# A nanobody against a bacterial toxin, side chain by side chain

A valine sits on a strand at the heart of this site on a bacterial toxin, with a helix and several charged side chains nearby. The binder is a nanobody, numbered sequentially along its chain. All structures and binding outcomes here come from computation rather than experiment.

Target sequence: MSEFDWNDEKNLFLEKTRGIGFEDVVFHIHNGDVLDVIRHPDKDRYPNQNIIILNVEGYVYLVPYVKEKGTRFLKTIIPSRKATREYLA

Starting nanobody: QVQLVESGGGLAKPGGSLRLSCVATGTSFTILVAGWYRQAPGKDRELVAEITRSGSAPYADSVKGRFTISRDDAKNAVYLQMSDLKSEDTAVYYCNIWVRIRSGSGTSARDYWGQGTRVTVSS

Predicted complex (target, then binder):
Amino acid sequence: MSEFDWNDEKNLFLEKTRGIGFEDVVFHIHNGDVLDVIRHPDKDRYPNQNIIILNVEGYVYLVPYVKEKGTRFLKTIIPSRKATREYLA
Amino acid sequence: QVQLVESGGGLAKPGGSLRLSCVATGTSFTILVAGWYRQAPGKDRELVAEITRSGSAPYADSVKGRFTISRDDAKNAVYLQMSDLKSEDTAVYYCNIWVRIRSGSGTSARDYWGQGTRVTVSS
């Protein structure tokens, strides 16, 4: 059983448009670059999502996920200037 | 390294209650997120509940209103209070934690899994 999963079309889109995909996320998770995990602040729209706060080479990305069949299903990868200041200063 | 010890499983009747415990031991670490998973014979392992450092606790739909996850960071413990148990809750329950480990040269985050504790619900 895979620890993480994602939509393949979304992954390709993120790689092409942002230069980062879910394989990069998994690499950094295993490399010890997870700074925090928080509940999604929009609980009405996303009641079952948590967000991985991930350090990618000095810049912070937010990685929302849902739980699915014993797997953490990664939804997207969001660069965050605010979180970079808050977690890495 | 971090080691997990699960306890609290056993036999219950429908409508009954059990409380699962998962205690983490080891060198300096912070539990970032913890969860309980379960696996019935012949089925895939499924996530039951997670709890973050702030205490937010999303649940699988099948257990909402019946199960409560909690954590005690002073004891490095994670709990699953199971109420109104049903036969479909019969499974081996596994504790999973993501920890941040601080060492002299850096920080790492790692998953750890318990060995499992069996819950049987039968009339």

## The central valine and the helix

The binder with V33I is predicted to outbind the starting design. In CDR1, both the old valine and the new isoleucine pack on the target's Val37, while the binder's Tyr37 loses contact with the target's Gly70. The extra carbon plausibly fills the hydrophobic space better, and the replacement is kept.

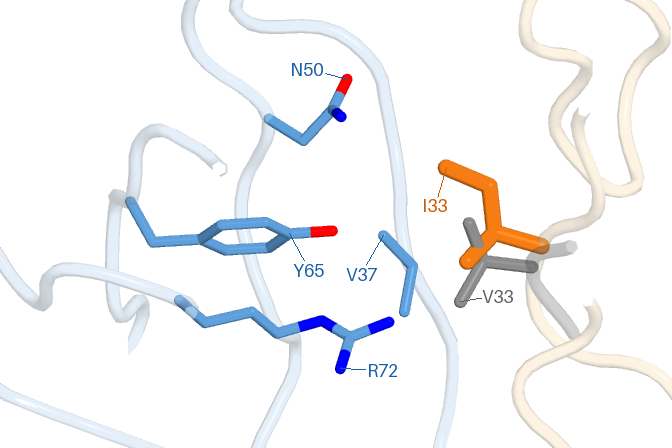
V33I beside the target's Val37, Asn50, Tyr65 and Arg72, with the old side chain gray, the new one orange and target residues blue. Throughout, dashed lines are the polar contacts of just the one model drawn; some don't hold up in repeat predictions, and the text doesn't count them.

Per the model, A109T probably enhances recognition of the target. In CDR3, alanine only packs on the target's helical Ile29. Threonine also hydrogen-bonds to that residue's backbone and reaches Val34, apparently putting both its hydroxyl and its methyl to use. It is carried forward.

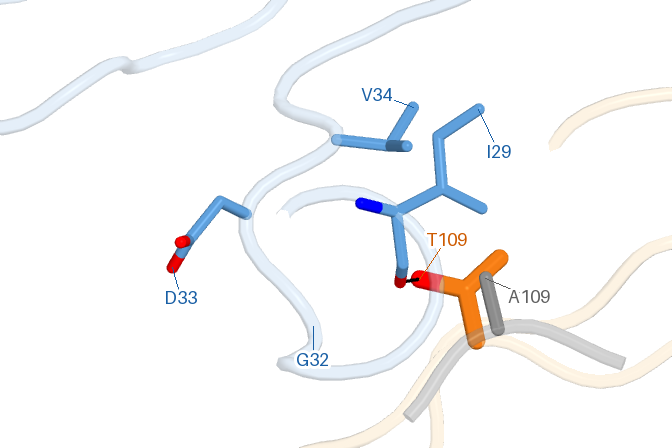
A109T with the target's Ile29, Gly32, Asp33 and Val34.

Once I33D is made, the binder is expected to grip the target more loosely than the best design so far. Aspartate still touches the target's Val37 and forms a salt bridge with Lys67, but the binder's Tyr37 loses its hydrogen bond to that lysine. Although the binder's Glu50 gains contacts, burying a charge against valine probably costs more than they return. Ile33 stays.

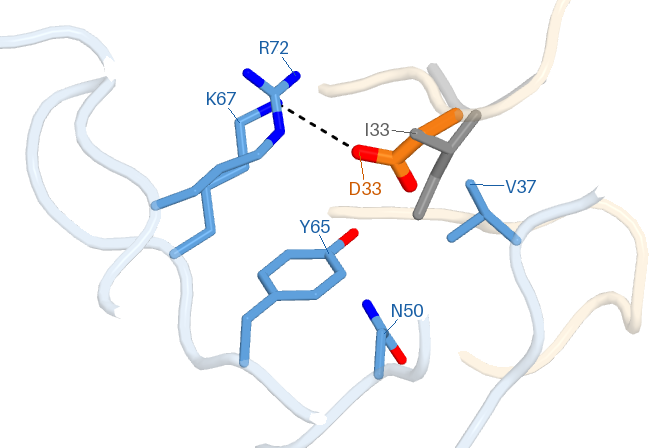
I33D with the target's Val37, Asn50, Tyr65, Lys67 and Arg72.

## The flanks of the site

The P58N+T107K variant is predicted to bind more avidly than the best design so far. In CDR2, asparagine packs on the target's Arg39 as proline did. In CDR3, lysine keeps threonine's contact with the target's Gly32 and adds a salt bridge to Asp33. That charge pair could explain the gain, but neither replacement is tested alone. Both are kept.

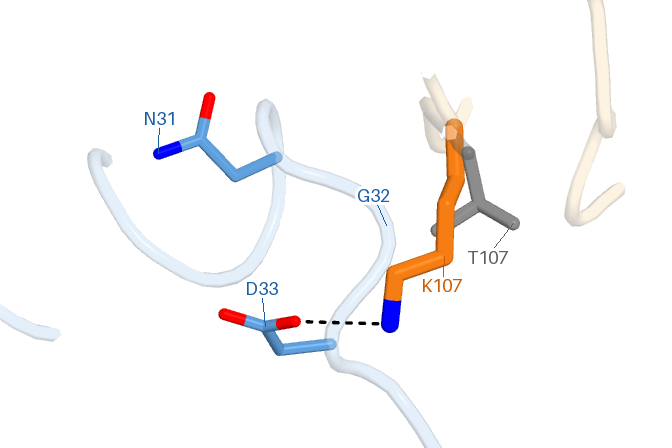
T107K with the target's Asn31, Gly32 and Asp33.

I33V+T109A yields a binder predicted to grip much less firmly than the best design so far. Valine still meets the target's Val37, but alanine loses the hydrogen bond to Ile29 and only grazes that residue. This undoes two individually favorable replacements, so both reversals probably contribute, and neither is kept.

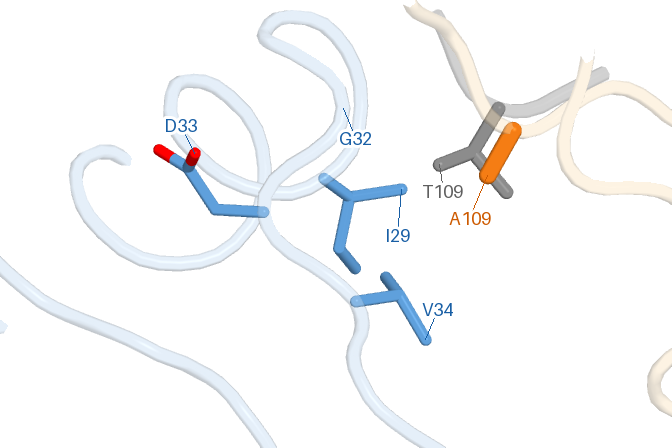
T109A with the target's Ile29, Gly32, Asp33 and Val34.

N58F+K107R may, by prediction, render the binder less potent at binding than the best design so far. Phenylalanine extends the packing from the target's Arg39 to Asn48. Arginine retains the Asp33 salt bridge and adds a hydrogen bond to the Gly32 backbone. These contacts do not explain the decline, and the pair is dropped.

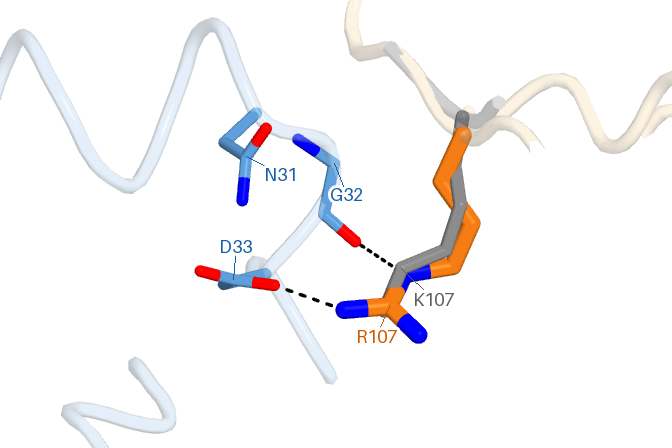
K107R with the target's Asn31, Gly32 and Asp33.

## Around the target's Arg72 and central strand

The binder with D111E is predicted to fall far short of the best design so far. The original CDR3 aspartate forms a salt bridge with the target's Arg72 while lying near the like-charged Glu3. With glutamate, no reliable pose emerges. The longer side chain may be unable to balance that attraction and repulsion, so Asp111 remains.

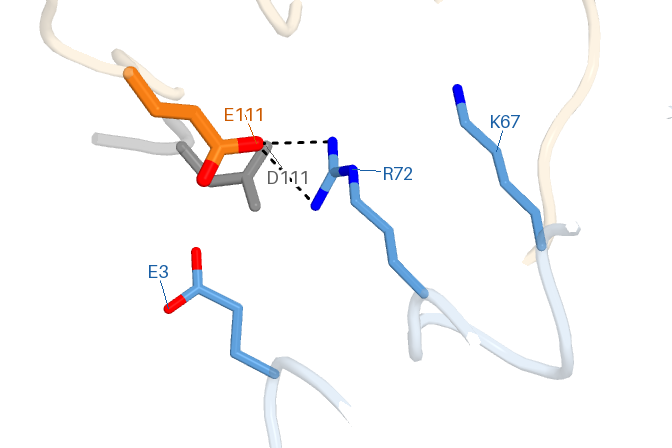
D111E with the target's Glu3, Lys67 and Arg72.

Per the model, W98F probably improves recognition. The CDR3 tryptophan packs on the target's Phe4, Ile29, Val37, Ile52 and Arg72, whereas phenylalanine retains Ile29, Val37 and Arg72. A smaller ring may settle more comfortably here despite touching less. It joins the design.

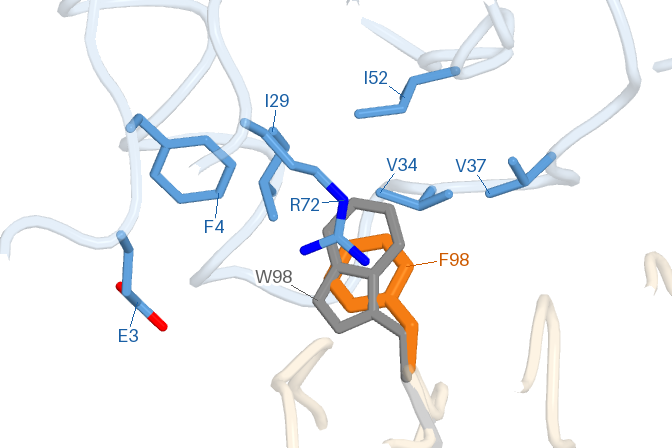
W98F with the target's Glu3, Phe4, Ile29, Val34, Val37, Ile52 and Arg72.

Once T52V is made, the binder is expected to grip about as tightly as the best design so far. The CDR2 threonine packs on the target's Ile38, and valine, similar in shape but nonpolar, also touches Val37. This brings no clear benefit, so threonine stays.

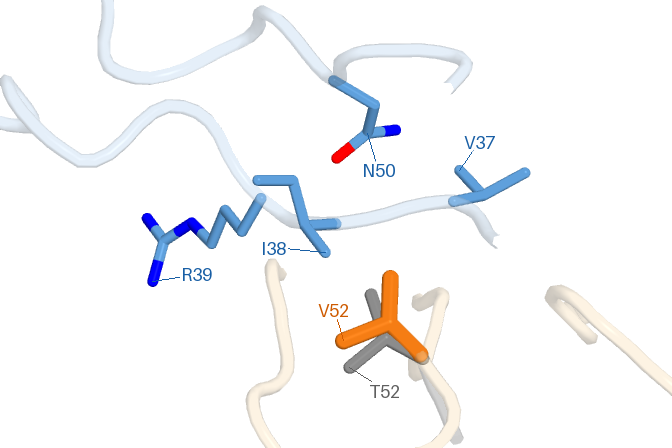
T52V with the target's Val37, Ile38, Arg39 and Asn50.

The R53Y+F98Y variant is predicted to bind far less avidly than the best design so far. Beforehand, Arg53 in CDR2 merely brushes the target's Leu35 and Asp36, while the binder's Phe98 rests on Ile29, Val37 and Arg72. The variant cannot be placed with confidence and is discarded. A hydroxyl may be unwelcome in the ring's largely hydrophobic niche, though either replacement could be responsible.

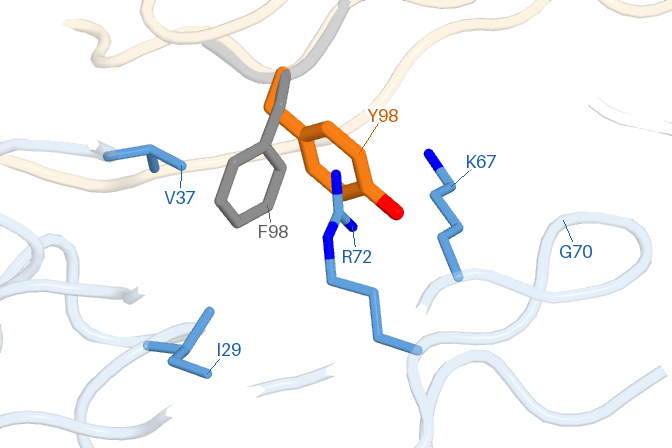
F98Y, with the variant laid onto the earlier design's pose, near the target's Ile29, Val37, Lys67, Gly70 and Arg72.

A57Q+N96K yields a binder predicted to grip much less firmly than the best design so far. Ala57 in CDR2 makes a backbone hydrogen bond to the target's Arg39, and Asn96 in CDR3 hydrogen-bonds to Lys67. Afterwards there is no dependable pose. Lysine could be repelled by the target's Lys67 and Arg72, but its effect cannot be separated from glutamine's. Neither is adopted.

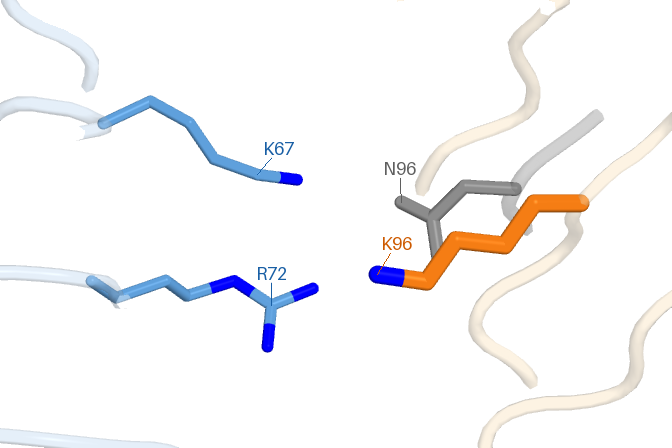
N96K with the target's Lys67 and Arg72.

## The helix end and its surroundings

S108T+T109V may, by prediction, make the binder far less potent at binding than the best design so far. At 108, threonine turns serine's glancing contacts into a hydrogen bond to the backbone of the target's His30. At 109, valine preserves the packing and the backbone-to-backbone bond with Ile29, but has no hydroxyl for the side-chain bond. That loss is a plausible cause, though not isolated, and the pair is set aside.

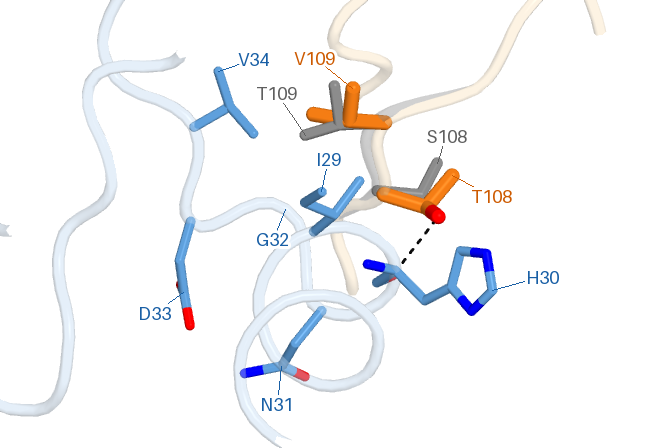
S108T+T109V with the target's Ile29, His30, Asn31, Gly32, Asp33 and Val34.

The binder with E50N+S108T is predicted to underperform the best design so far by a wide margin. The CDR2 glutamate hydrogen-bonds to the target's Asn50. The variant takes a different pose, with its new asparagine meeting the target's Phe27 and Asn31, and its Thr108 grazing Asp5. Losing the glutamate may remove an anchor, but S108T appears in both of these sharp declines and remains a suspect. Neither is kept.

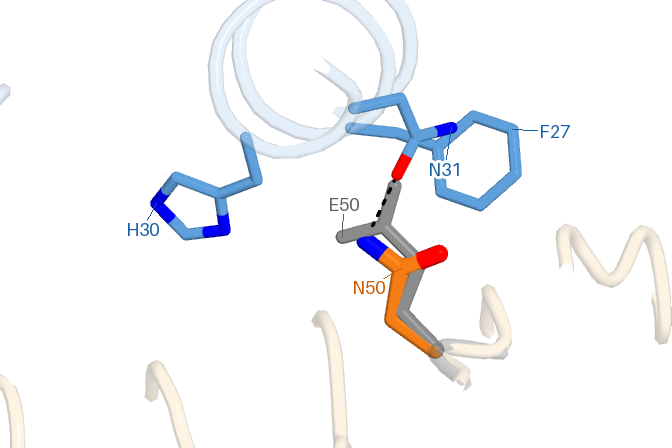
E50N, with the old binder laid onto the new pose, near the target's Phe27, His30 and Asn31.

Per the model, T52V+K107H probably enhances recognition. Valine again adds the target's Val37 to its contact with Ile38. Histidine gives up the Asp33 salt bridge and only brushes His30, Asn31 and Gly32. Meanwhile, the binder's Arg100 gains packing on Gly32, and its Arg102 hydrogen-bonds to that glycine's backbone. Since T52V alone is about neutral, the gain points to histidine, alone or together with valine, perhaps by letting CDR3 settle differently. Both are carried forward.

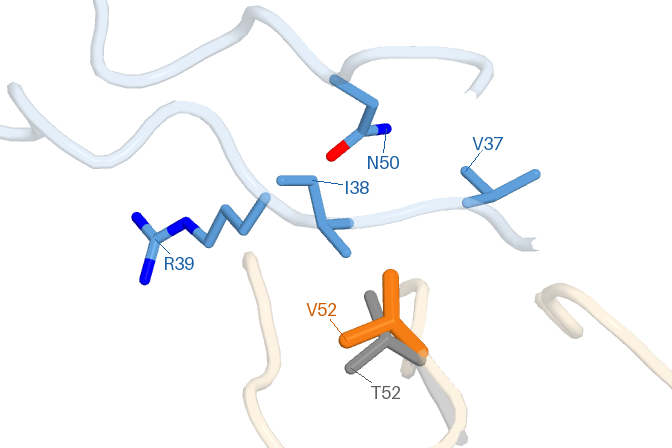
T52V with the target's Val37, Ile38, Arg39 and Asn50.

Once S108K is made, the binder is expected to grip more loosely than the best design so far. Like serine, lysine hardly touches the target. The binder's Arg110 gains a hydrogen bond to the backbone of the target's His30, but Arg100 and Arg102 lose their new Gly32 contacts, and Thr109 loses its backbone-to-backbone bond with Ile29. The long side chain seems to unsettle the loop, so serine stays.

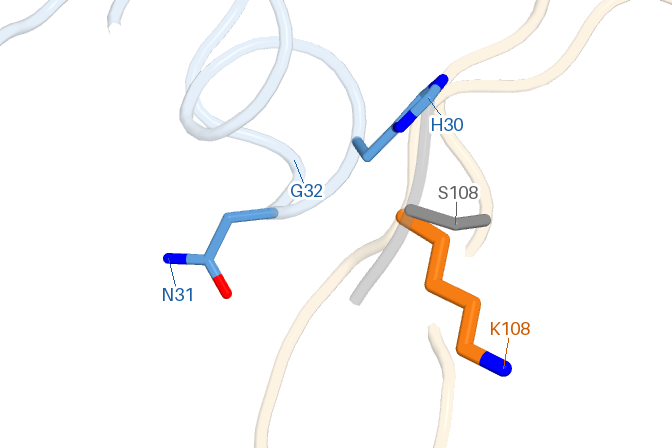
S108K with the target's His30, Asn31 and Gly32.

The R100K variant is predicted to bind less avidly than the best design so far. Arginine packs on the target's Gly32 and hydrogen-bonds to the backbones of Val34 and Leu35. Lysine bonds to the Gly32 and Val34 backbones but misses Leu35, and the binder's Arg102 loses its bond to Gly32. With the charge unchanged, arginine's broad, forked tip seems to be what matters, and it is retained.

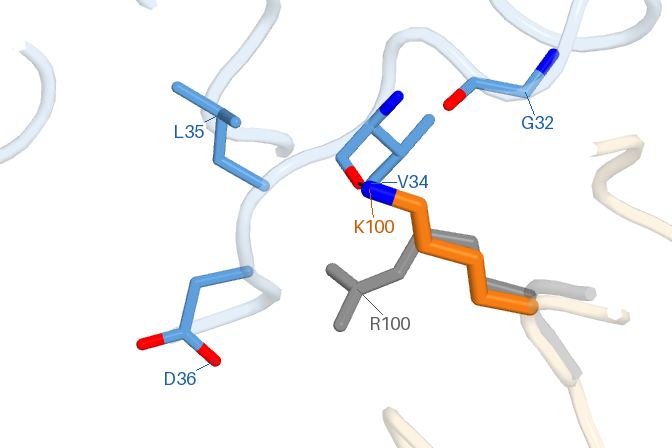
R100K with the target's Gly32, Val34, Leu35 and Asp36.

## The whole interface

The best design overall carries V33I+T52V+P58N+W98F+T107H+A109T. It is predicted to bind far better than the starting nanobody, with a confidently modelled interface.

Final nanobody: QVQLVESGGGLAKPGGSLRLSCVATGTSFTILIAGWYRQAPGKDRELVAEIVRSGSANYADSVKGRFTISRDDAKNAVYLQMSDLKSEDTAVYYCNIFVRIRSGSGHSTRDYWGQGTRVTVSS

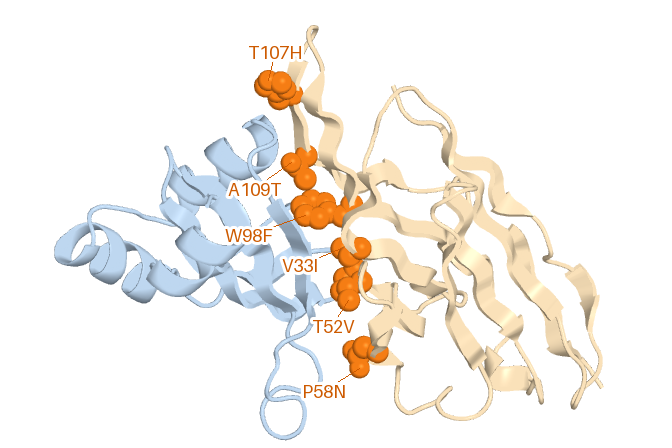
The final complex, with the target pale blue, the binder pale orange and side chains that differ from the start as orange spheres.

The predictions favor a snug hydrophobic cover for the target's Val37: isoleucine at binder position 33 and phenylalanine rather than tryptophan at 98, with valine or threonine tolerated at 52. Around the helix end, they favor side chains that hydrogen-bond to the target's backbone, notably Thr109 and Arg100. Serine at 108 and histidine at 107 appear to help by suiting the loop, since they touch little themselves.

The preferred design also keeps the binder's Asp111 against the target's Lys67 and Arg72, Asn96 against Lys67, and Glu50 against Asn50, although the evidence for the last two comes only from paired replacements. The predictions argue against an acid at 33, a longer acid at 111, and lysine at 100 or 108. On this surface, they reward fit and backbone hydrogen bonding more consistently than added salt bridges.